The target was the UPF0235 protein CFH03_01348 from unclassified Alphaproteobacteria.

Target sequence: MADSSPFSKAPGGTFLNLRLTPKASENRIGPVVTDADGEAVLKVAVTAPPEDGKANKAMIKLLAQSWRLPKIALSVKKGATGQRKTLLIDAPVAELLKRVDKNS

Starting nanobody binder, numbered sequentially along the chain: QVQLAESGGGLVQPGGSLRLSCSASGGTSRIKAMGWYRQAPGKQRELVASINIGSSGKTNYADSVKGRFTISRDNVEKRVYLEMNNLKPEDTAVYYCNAATVVRAYWGQGTQVTVSS

Predicted starting complex, target first:
Amino acid sequence: MADSSPFSKAPGGTFLNLRLTPKASENRIGPVVTDADGEAVLKVAVTAPPEDGKANKAMIKLLAQSWRLPKIALSVKKGATGQRKTLLIDAPVAELLKRVDKNS
Amino acid sequence: QVQLAESGGGLVQPGGSLRLSCSASGGTSRIKAMGWYRQAPGKQRELVASINIGSSGKTNYADSVKGRFTISRDNVEKRVYLEMNNLKPEDTAVYYCNAATVVRAYWGQGTQVTVSS
């Protein structure tokens, strides 16, 4: 069984598959889990509610601060209204993974 | 790389007990959670139990095993245990040890658990 990562190379950056939980008791990044479809996703929790994109904005703020990236480097490419999302991150995958390991 | 070694599977009668063990070696300092998934023939792999590695020790269980299975850990040796009690035929599956960081998951080779009369 091959090891799985929610991070993958994208044109001009990195794709990140994640599952966002809004209204959590605290902000949290990780761990990686395997969803029912067999895909690796990064769990992310934010205290913000889901309405009007608030949870998405809080997620981007949390990840940007933790990984020392500008907020504009992160954008939602799939799943804007669902919990399963794909982000595009404007950083090479190798450099991003170093930041994630160091700061998470 | 993290390597996982599983043990403890086998054949047991309904109502019986088994204890699975999994040890992690290699670059283990970044592991945030360890646990067990299982996969029965023709079914998707499902989470059985997980435990956070670090100060919280928070556990999670599938509804189908709550009250019967207990996950525990030994952080000194980077090892987790799954105590399985009151086993039922529907618990029959290959059980996979799992370790997860914030960047990827690692898997063991799997150990067969068979619950049959």

All structures and effects on binding reported here were computed, and none was measured experimentally.

## Trial 1

For Val103 to Ile with Arg104 to Tyr, both in the binder's CDR3, the model expected binding to hold. Ile103 kept valine's backbone hydrogen bond to target Ser5 and its contacts with the target helix at Leu97, Val100 and Asp101, and also reached target Phe7. Tyr104 lay against target Ser5, as arginine had. The starting design remained the running best.

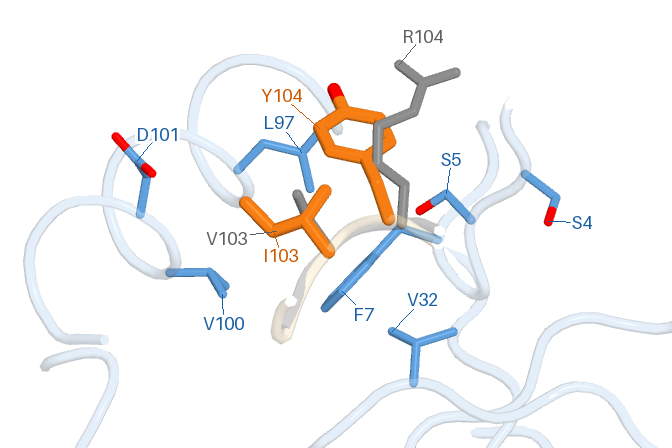
Val103 to Ile and Arg104 to Tyr near target Ser5, Phe7 and Val100, with old side chains gray, new ones orange and target residues blue. The close-ups each come from a single predicted structure, whose polar contacts are dashed; a bond that most other predictions lack is treated as absent in the text.

## Trial 2

Predicted binding by the variant combining Arg30 to Pro in CDR1 with Ala100 to Pro, Thr101 to Gly and Ala105 to Ser in CDR3 fell far behind that of the running best. The model could not place it reliably. Binder Thr101 and Ala105 had paired backbone to backbone with target Val32 and Ser4, while Arg30 and Ala100 had touched target Asp101 and Val32. Rigid proline and flexible glycine may have disturbed the pairing, but no mutation could be blamed individually.

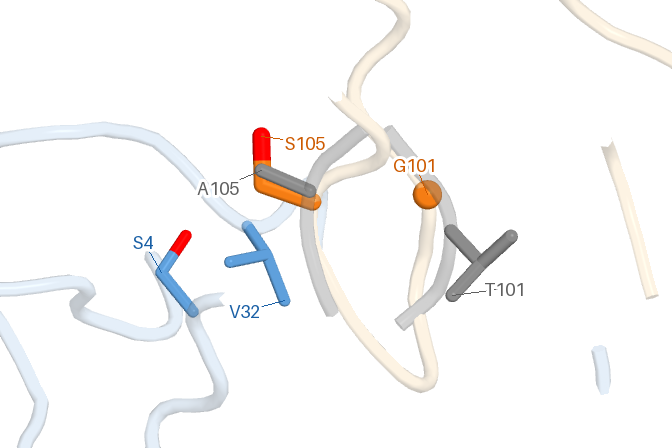
Ala105 to Ser and Thr101 to Gly, with target Ser4 and Val32.

## Trial 3

Under Ala100 to Leu and Tyr106 to Leu in CDR3, the modelled interface became much weaker. No dependable binding arrangement emerged. Binder Ala100 had rested against target Val32, and Tyr106 against target Asp3. Crowding at position 100 or loss of the aromatic ring could have been responsible.

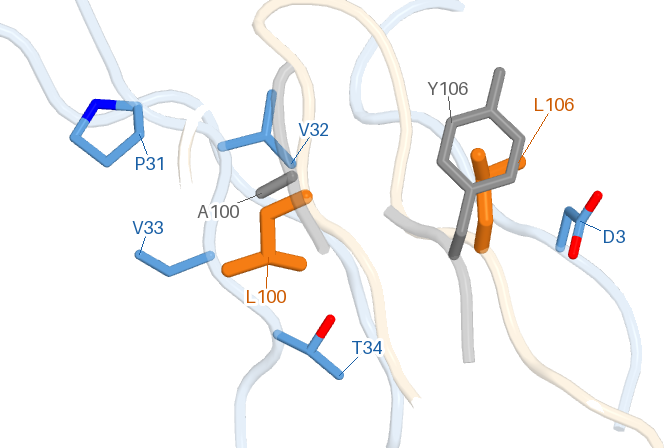
Ala100 to Leu and Tyr106 to Leu, with target Asp3 and Pro31 to Thr34.

## Trial 4

For Ala105 to Gln in CDR3, the model expected binding to rise. Alanine had offered only a backbone hydrogen bond with target Ser4. Glutamine lay along the target strand at Val32 and Val33 and hydrogen-bonded to Thr34, although binder Ala100 lost contact with target Val32. A longer side chain with a polar tip apparently suited this mix of hydrophobic and polar partners. The variant became the running best.

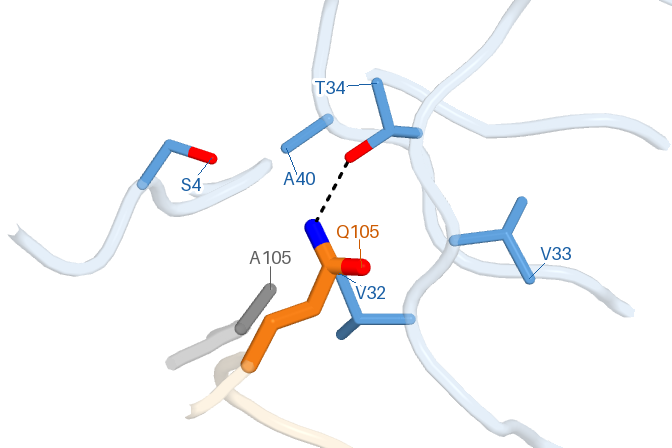
Ala105 to Gln, with target Ser4, Val32, Val33 and Thr34.

## Trial 5

Predicted binding by the variant with Arg30 to Lys in CDR1 and Val102 to Leu in CDR3 surpassed that of the running best. Lys30 only grazed target Asp101, whose backbone arginine had hydrogen-bonded. Leu102 retained valine's contact with target Ser104 but not with target Val100, and binder Val103 lost a contact with target Phe7. These losses did not explain the gain. Both mutations were carried forward.

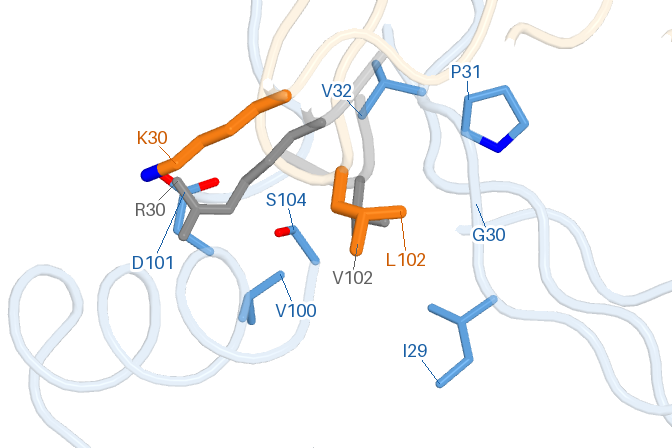
Val102 to Leu and Arg30 to Lys, with target Val100, Asp101 and Ser104.

## Trial 6

Under Asn52 to Asp in CDR2 and Val103 to Ile in CDR3, the computed interface became stronger. Asparagine had lacked a steady partner, whereas the negatively charged Asp52 formed a salt bridge with target Arg28. Ile103 made the same contacts as valine. The charge pair was the likelier source of the gain, though it was not tested alone. This variant became the running best.

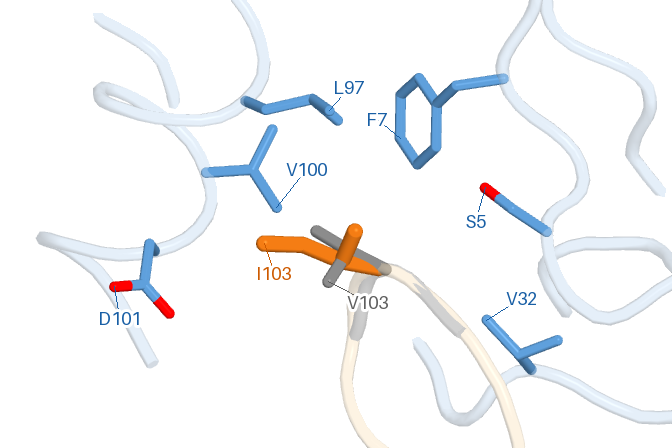
Val103 to Ile, with target Ser5, Phe7, Leu97, Val100 and Asp101.

## Trial 7

For Lys30 to Ser and Ala33 to Phe in CDR1, with Leu102 to Gln and Arg104 to Met in CDR3, the model expected binding to fall sharply. Ser30 lost lysine's hydrogen bond to the target Asp101 backbone, Met104 lost arginine's to target Ser4, and the salt bridge from binder Asp52 to target Arg28 disappeared. Phe33 still met target Pro31. New contacts, including a Gln102 hydrogen bond to the target Ile29 backbone and several around target Asp3 and Ser4, evidently did not compensate.

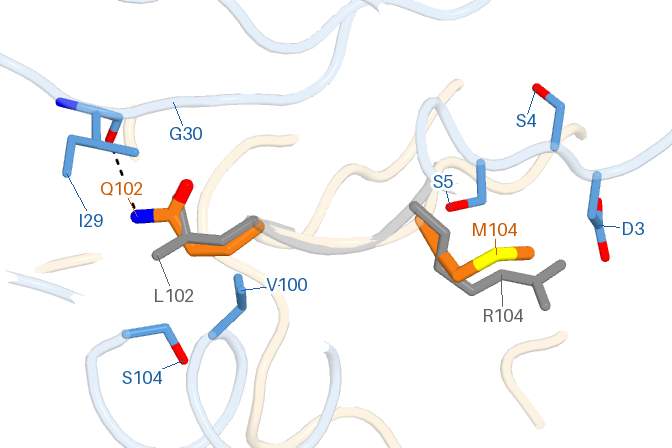
Leu102 to Gln and Arg104 to Met, with target Asp3 to Ser5, Ile29 and Ser104.

## Trial 8

Predicted binding by the CDR3 Ile103 to Gly variant trailed that of the running best. The backbone hydrogen bond to target Ser5 survived, but contacts with target Leu97, Val100 and Asp101 vanished with the side chain. This suggested that covering the largely hydrophobic patch on the helix mattered.

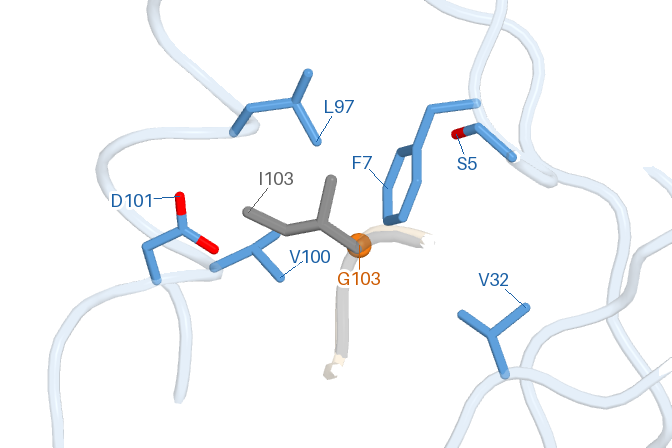
Ile103 to Gly, with target Ser5, Leu97, Val100 and Asp101.

## Trial 9

Under Gln105 to His in CDR3, the modelled interface became much weaker. Histidine retained the contacts with target Ser4, Val32, Val33 and Thr34 and added hydrogen bonds to the backbone of the last two. However, glutamine's bond to the target Asp3 backbone was lost, and binder Trp107 left target Thr34. These exchanges hardly explained so large a drop; the rigid ring may have fitted less well than a flexible amide.

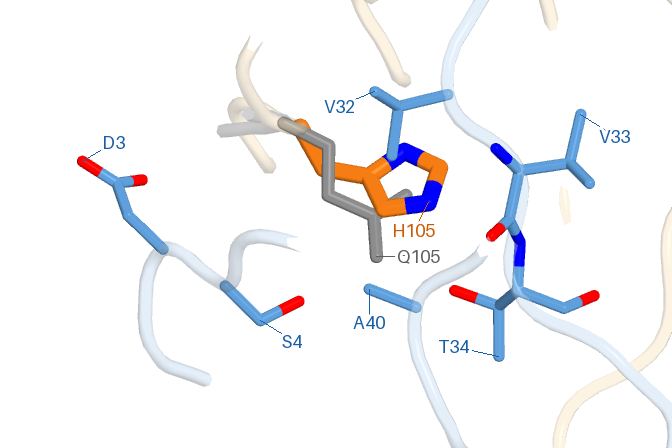
Gln105 to His, with target Asp3, Ser4 and Val32 to Thr34.

## Trial 10

For Arg104 to Ser in CDR3, the model expected binding to fall. Arginine had hydrogen-bonded to target Ser4 and lain across Ser4 and Ser5, whereas serine only brushed these residues and target Val32. It was probably too short to cover the target's N-terminal loop.

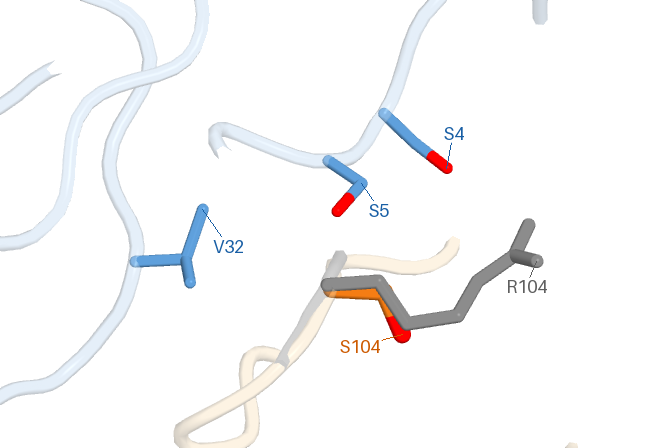
Arg104 to Ser, with target Ser4, Ser5 and Val32.

## Trial 11

Predicted binding by the variant with Lys32 to Leu in CDR1 and Ala100 to Gly, Leu102 to Thr and Arg104 to Trp in CDR3 exceeded that of the running best. Binder position 32 exchanged target Ser104 for target Gly30 and Pro31, a nonpolar surface suited to leucine, while Gly100 largely gave up alanine's contact with target Val32. Thr102 touched target Val100 and hydrogen-bonded to target Ser104, which leucine had merely contacted.

Trp104 lost arginine's hydrogen bond but spread across target Asp3, Ser4 and Ser5, and binder residues 105 to 107 gained contacts with that loop. Individual contributions could not be separated, and all four mutations entered the running best.

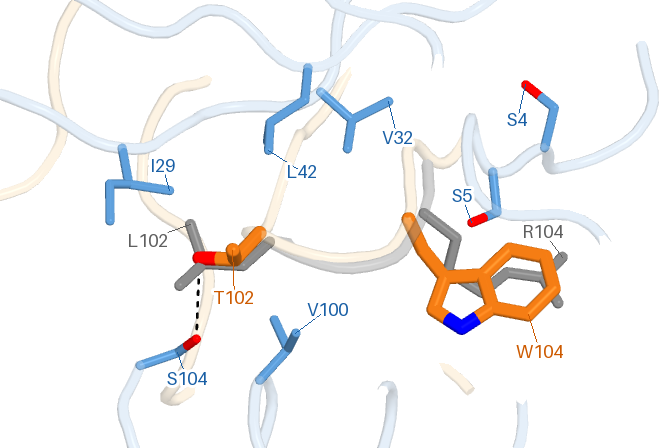
Leu102 to Thr and Arg104 to Trp, with target Ser4, Ser5, Val100 and Ser104.

## Trial 12

Under Gln105 to Val in CDR3, the computed interface became weaker. Valine preserved backbone pairing with target Ser4 and contact with target Val32, but lost target Val33 and the side-chain hydrogen bonds to target Ser4 and Thr34. Binder framework Tyr37 also stopped resting against target Thr34. Valine seemingly lacked the necessary reach and polarity.

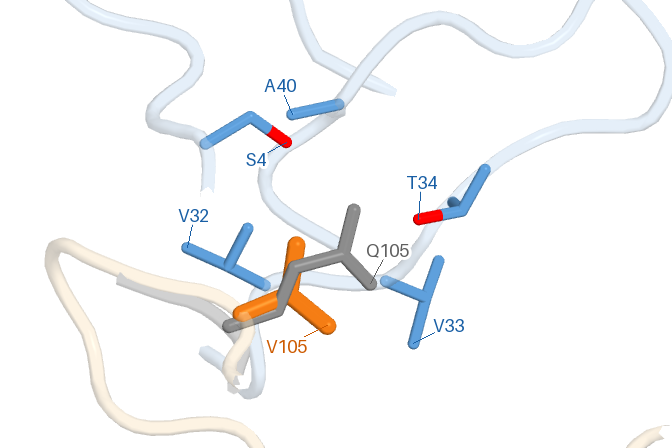
Gln105 to Val, with target Ser4 and Val32 to Thr34.

## Trial 13

For Thr101 to Lys in CDR3, the model expected binding to fall steeply. The complex could no longer be predicted with confidence. Threonine's hydrogen bond with target Val32 had involved only backbone atoms, so its compact, branched side chain may have helped hold the chain in a shape suited to pairing.

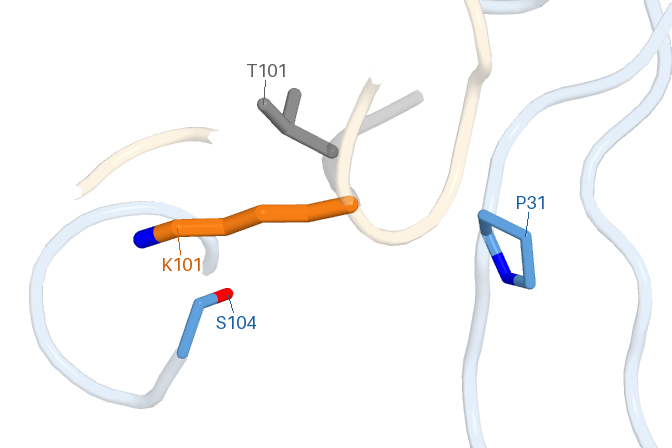
Thr101 to Lys, laid onto the earlier design's pose, with target Pro31 and Ser104.

## Trial 14

Predicted binding by the variant with Leu32 to His in CDR1, Asp52 to Glu in CDR2, and Gly100 to Phe and Thr101 to Tyr in CDR3 lagged far behind that of the running best. Its placement on the target was uncertain. All four original residues had faced the target strand from Arg28 to Val32, and every replacement was larger, so crowding was plausible but could not be traced to one position.

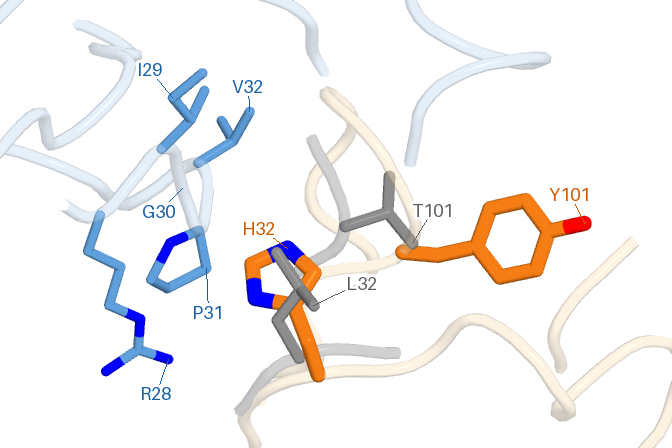
Leu32 to His and Thr101 to Tyr, laid onto the earlier design's pose, with target Arg28 to Val32.

## Trial 15

Under Lys30 to Ser in CDR1 and Gln105 to Val in CDR3, the modelled interface became much weaker. Val105 again lost the hydrogen bonds to target Thr34. Lysine had formed a salt bridge with target Asp101 and a hydrogen bond to its backbone, whereas serine found no lasting partner. The drop exceeded that from Val105 alone, suggesting that the long, positively charged side chain contributed.

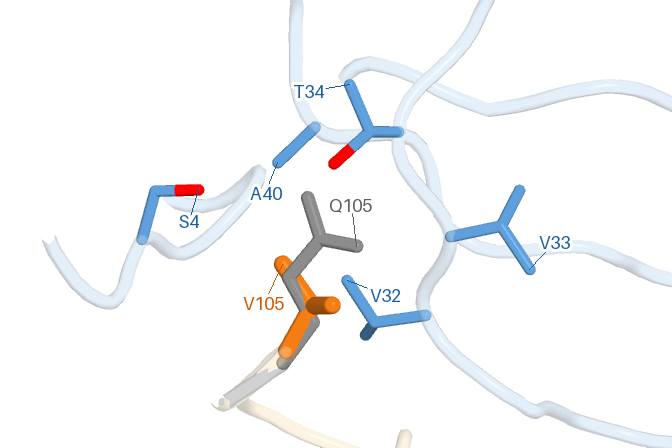
Gln105 to Val, with target Ser4, Val32, Val33 and Thr34.

## Trial 16

For Ile103 to Tyr in CDR3, the model expected binding to decline. Tyrosine kept target Phe7 and Val100, reached target Ile29 and Leu42, and hydrogen-bonded to target Trp67. However, it gave up target Leu97 and Asp101 and the backbone bond to target Ser5. Binder Lys30, Ala33 and Thr102 each lost a contact too, suggesting that the bulky ring displaced its neighbors.

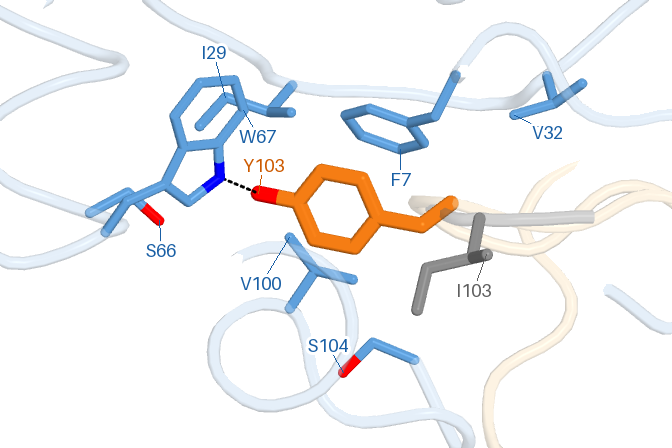
Ile103 to Tyr, with target Phe7, Ile29, Trp67 and Val100.

## Trial 17

Predicted binding by the variant with Lys30 to Arg in CDR1 and Trp104 to Leu in CDR3 fell short of that of the running best. Arg30 reproduced lysine's bonds to target Asp101, while Leu104 touched only target Ser5, losing Asp3 and Ser4. Other contacts shifted in both directions, including the loss of target Leu97 by binder Ile103. Reduced coverage of the N-terminal loop was the likelier cause, though it was not isolated.

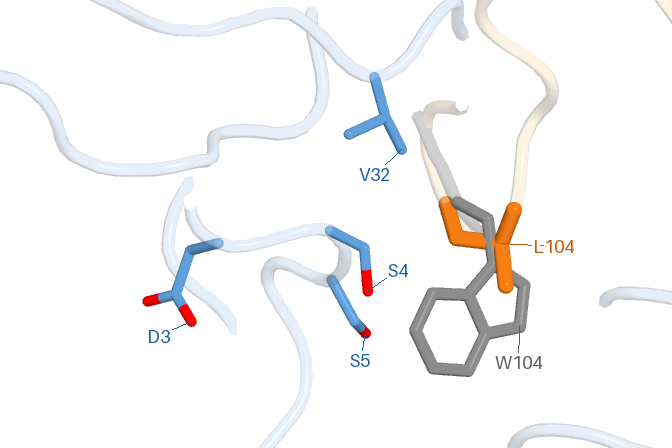
Trp104 to Leu, with target Asp3, Ser4 and Ser5.

## Overall best design

The design from trial 11 was the best overall, with a confidently modelled interface and much stronger predicted binding than the starting nanobody. It differed from the start by Lys30, Leu32, Asp52, Gly100, Thr102, Ile103, Trp104 and Gln105.

Final sequence: QVQLAESGGGLVQPGGSLRLSCSASGGTSKILAMGWYRQAPGKQRELVASIDIGSSGKTNYADSVKGRFTISRDNVEKRVYLEMNNLKPEDTAVYYCNAGTTIWQYWGQGTQVTVSS

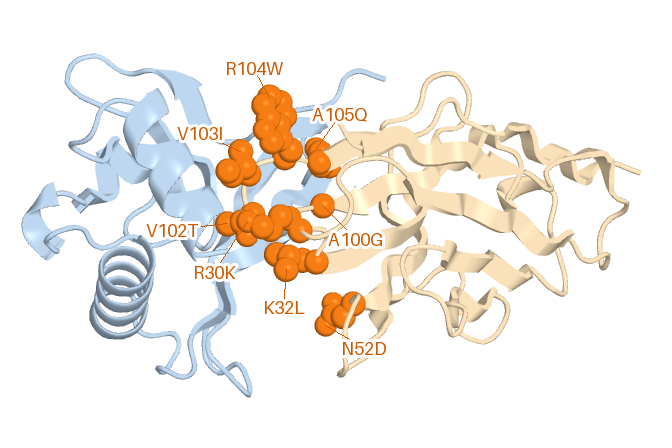
The final complex, with the target pale blue, the binder pale orange and side chains that differ from the start as orange spheres.

## What the predictions favored

The predictions favored a CDR3 whose backbone hydrogen-bonded to target Val32, Ser4 and Ser5. Single mutations supported threonine at binder position 101, a medium-sized aliphatic residue at 103 against target Phe7, Leu97 and Val100, a large side chain at 104 over the N-terminal loop, and glutamine at 105 reaching target Thr34.

Combined mutations gave less direct support for a positive charge at binder position 30 opposite target Asp101, aspartate at 52 opposite target Arg28, leucine at 32 over target Pro31, a small residue at 100, and threonine at 102 beside target Ser104. Binder Tyr106 and framework Tyr37, Arg45, Tyr96 and Trp107 completed the interface around target Met1, Asp3 and Thr34.

The predictions argued against lysine at binder position 101, glycine or tyrosine at 103, serine at 104, and histidine or valine at 105. Serine at 30 and proline or bulky residues at 100 appeared only in combinations that fared poorly. Additional contacts were no guarantee of stronger predicted binding, particularly when existing hydrogen bonds were lost.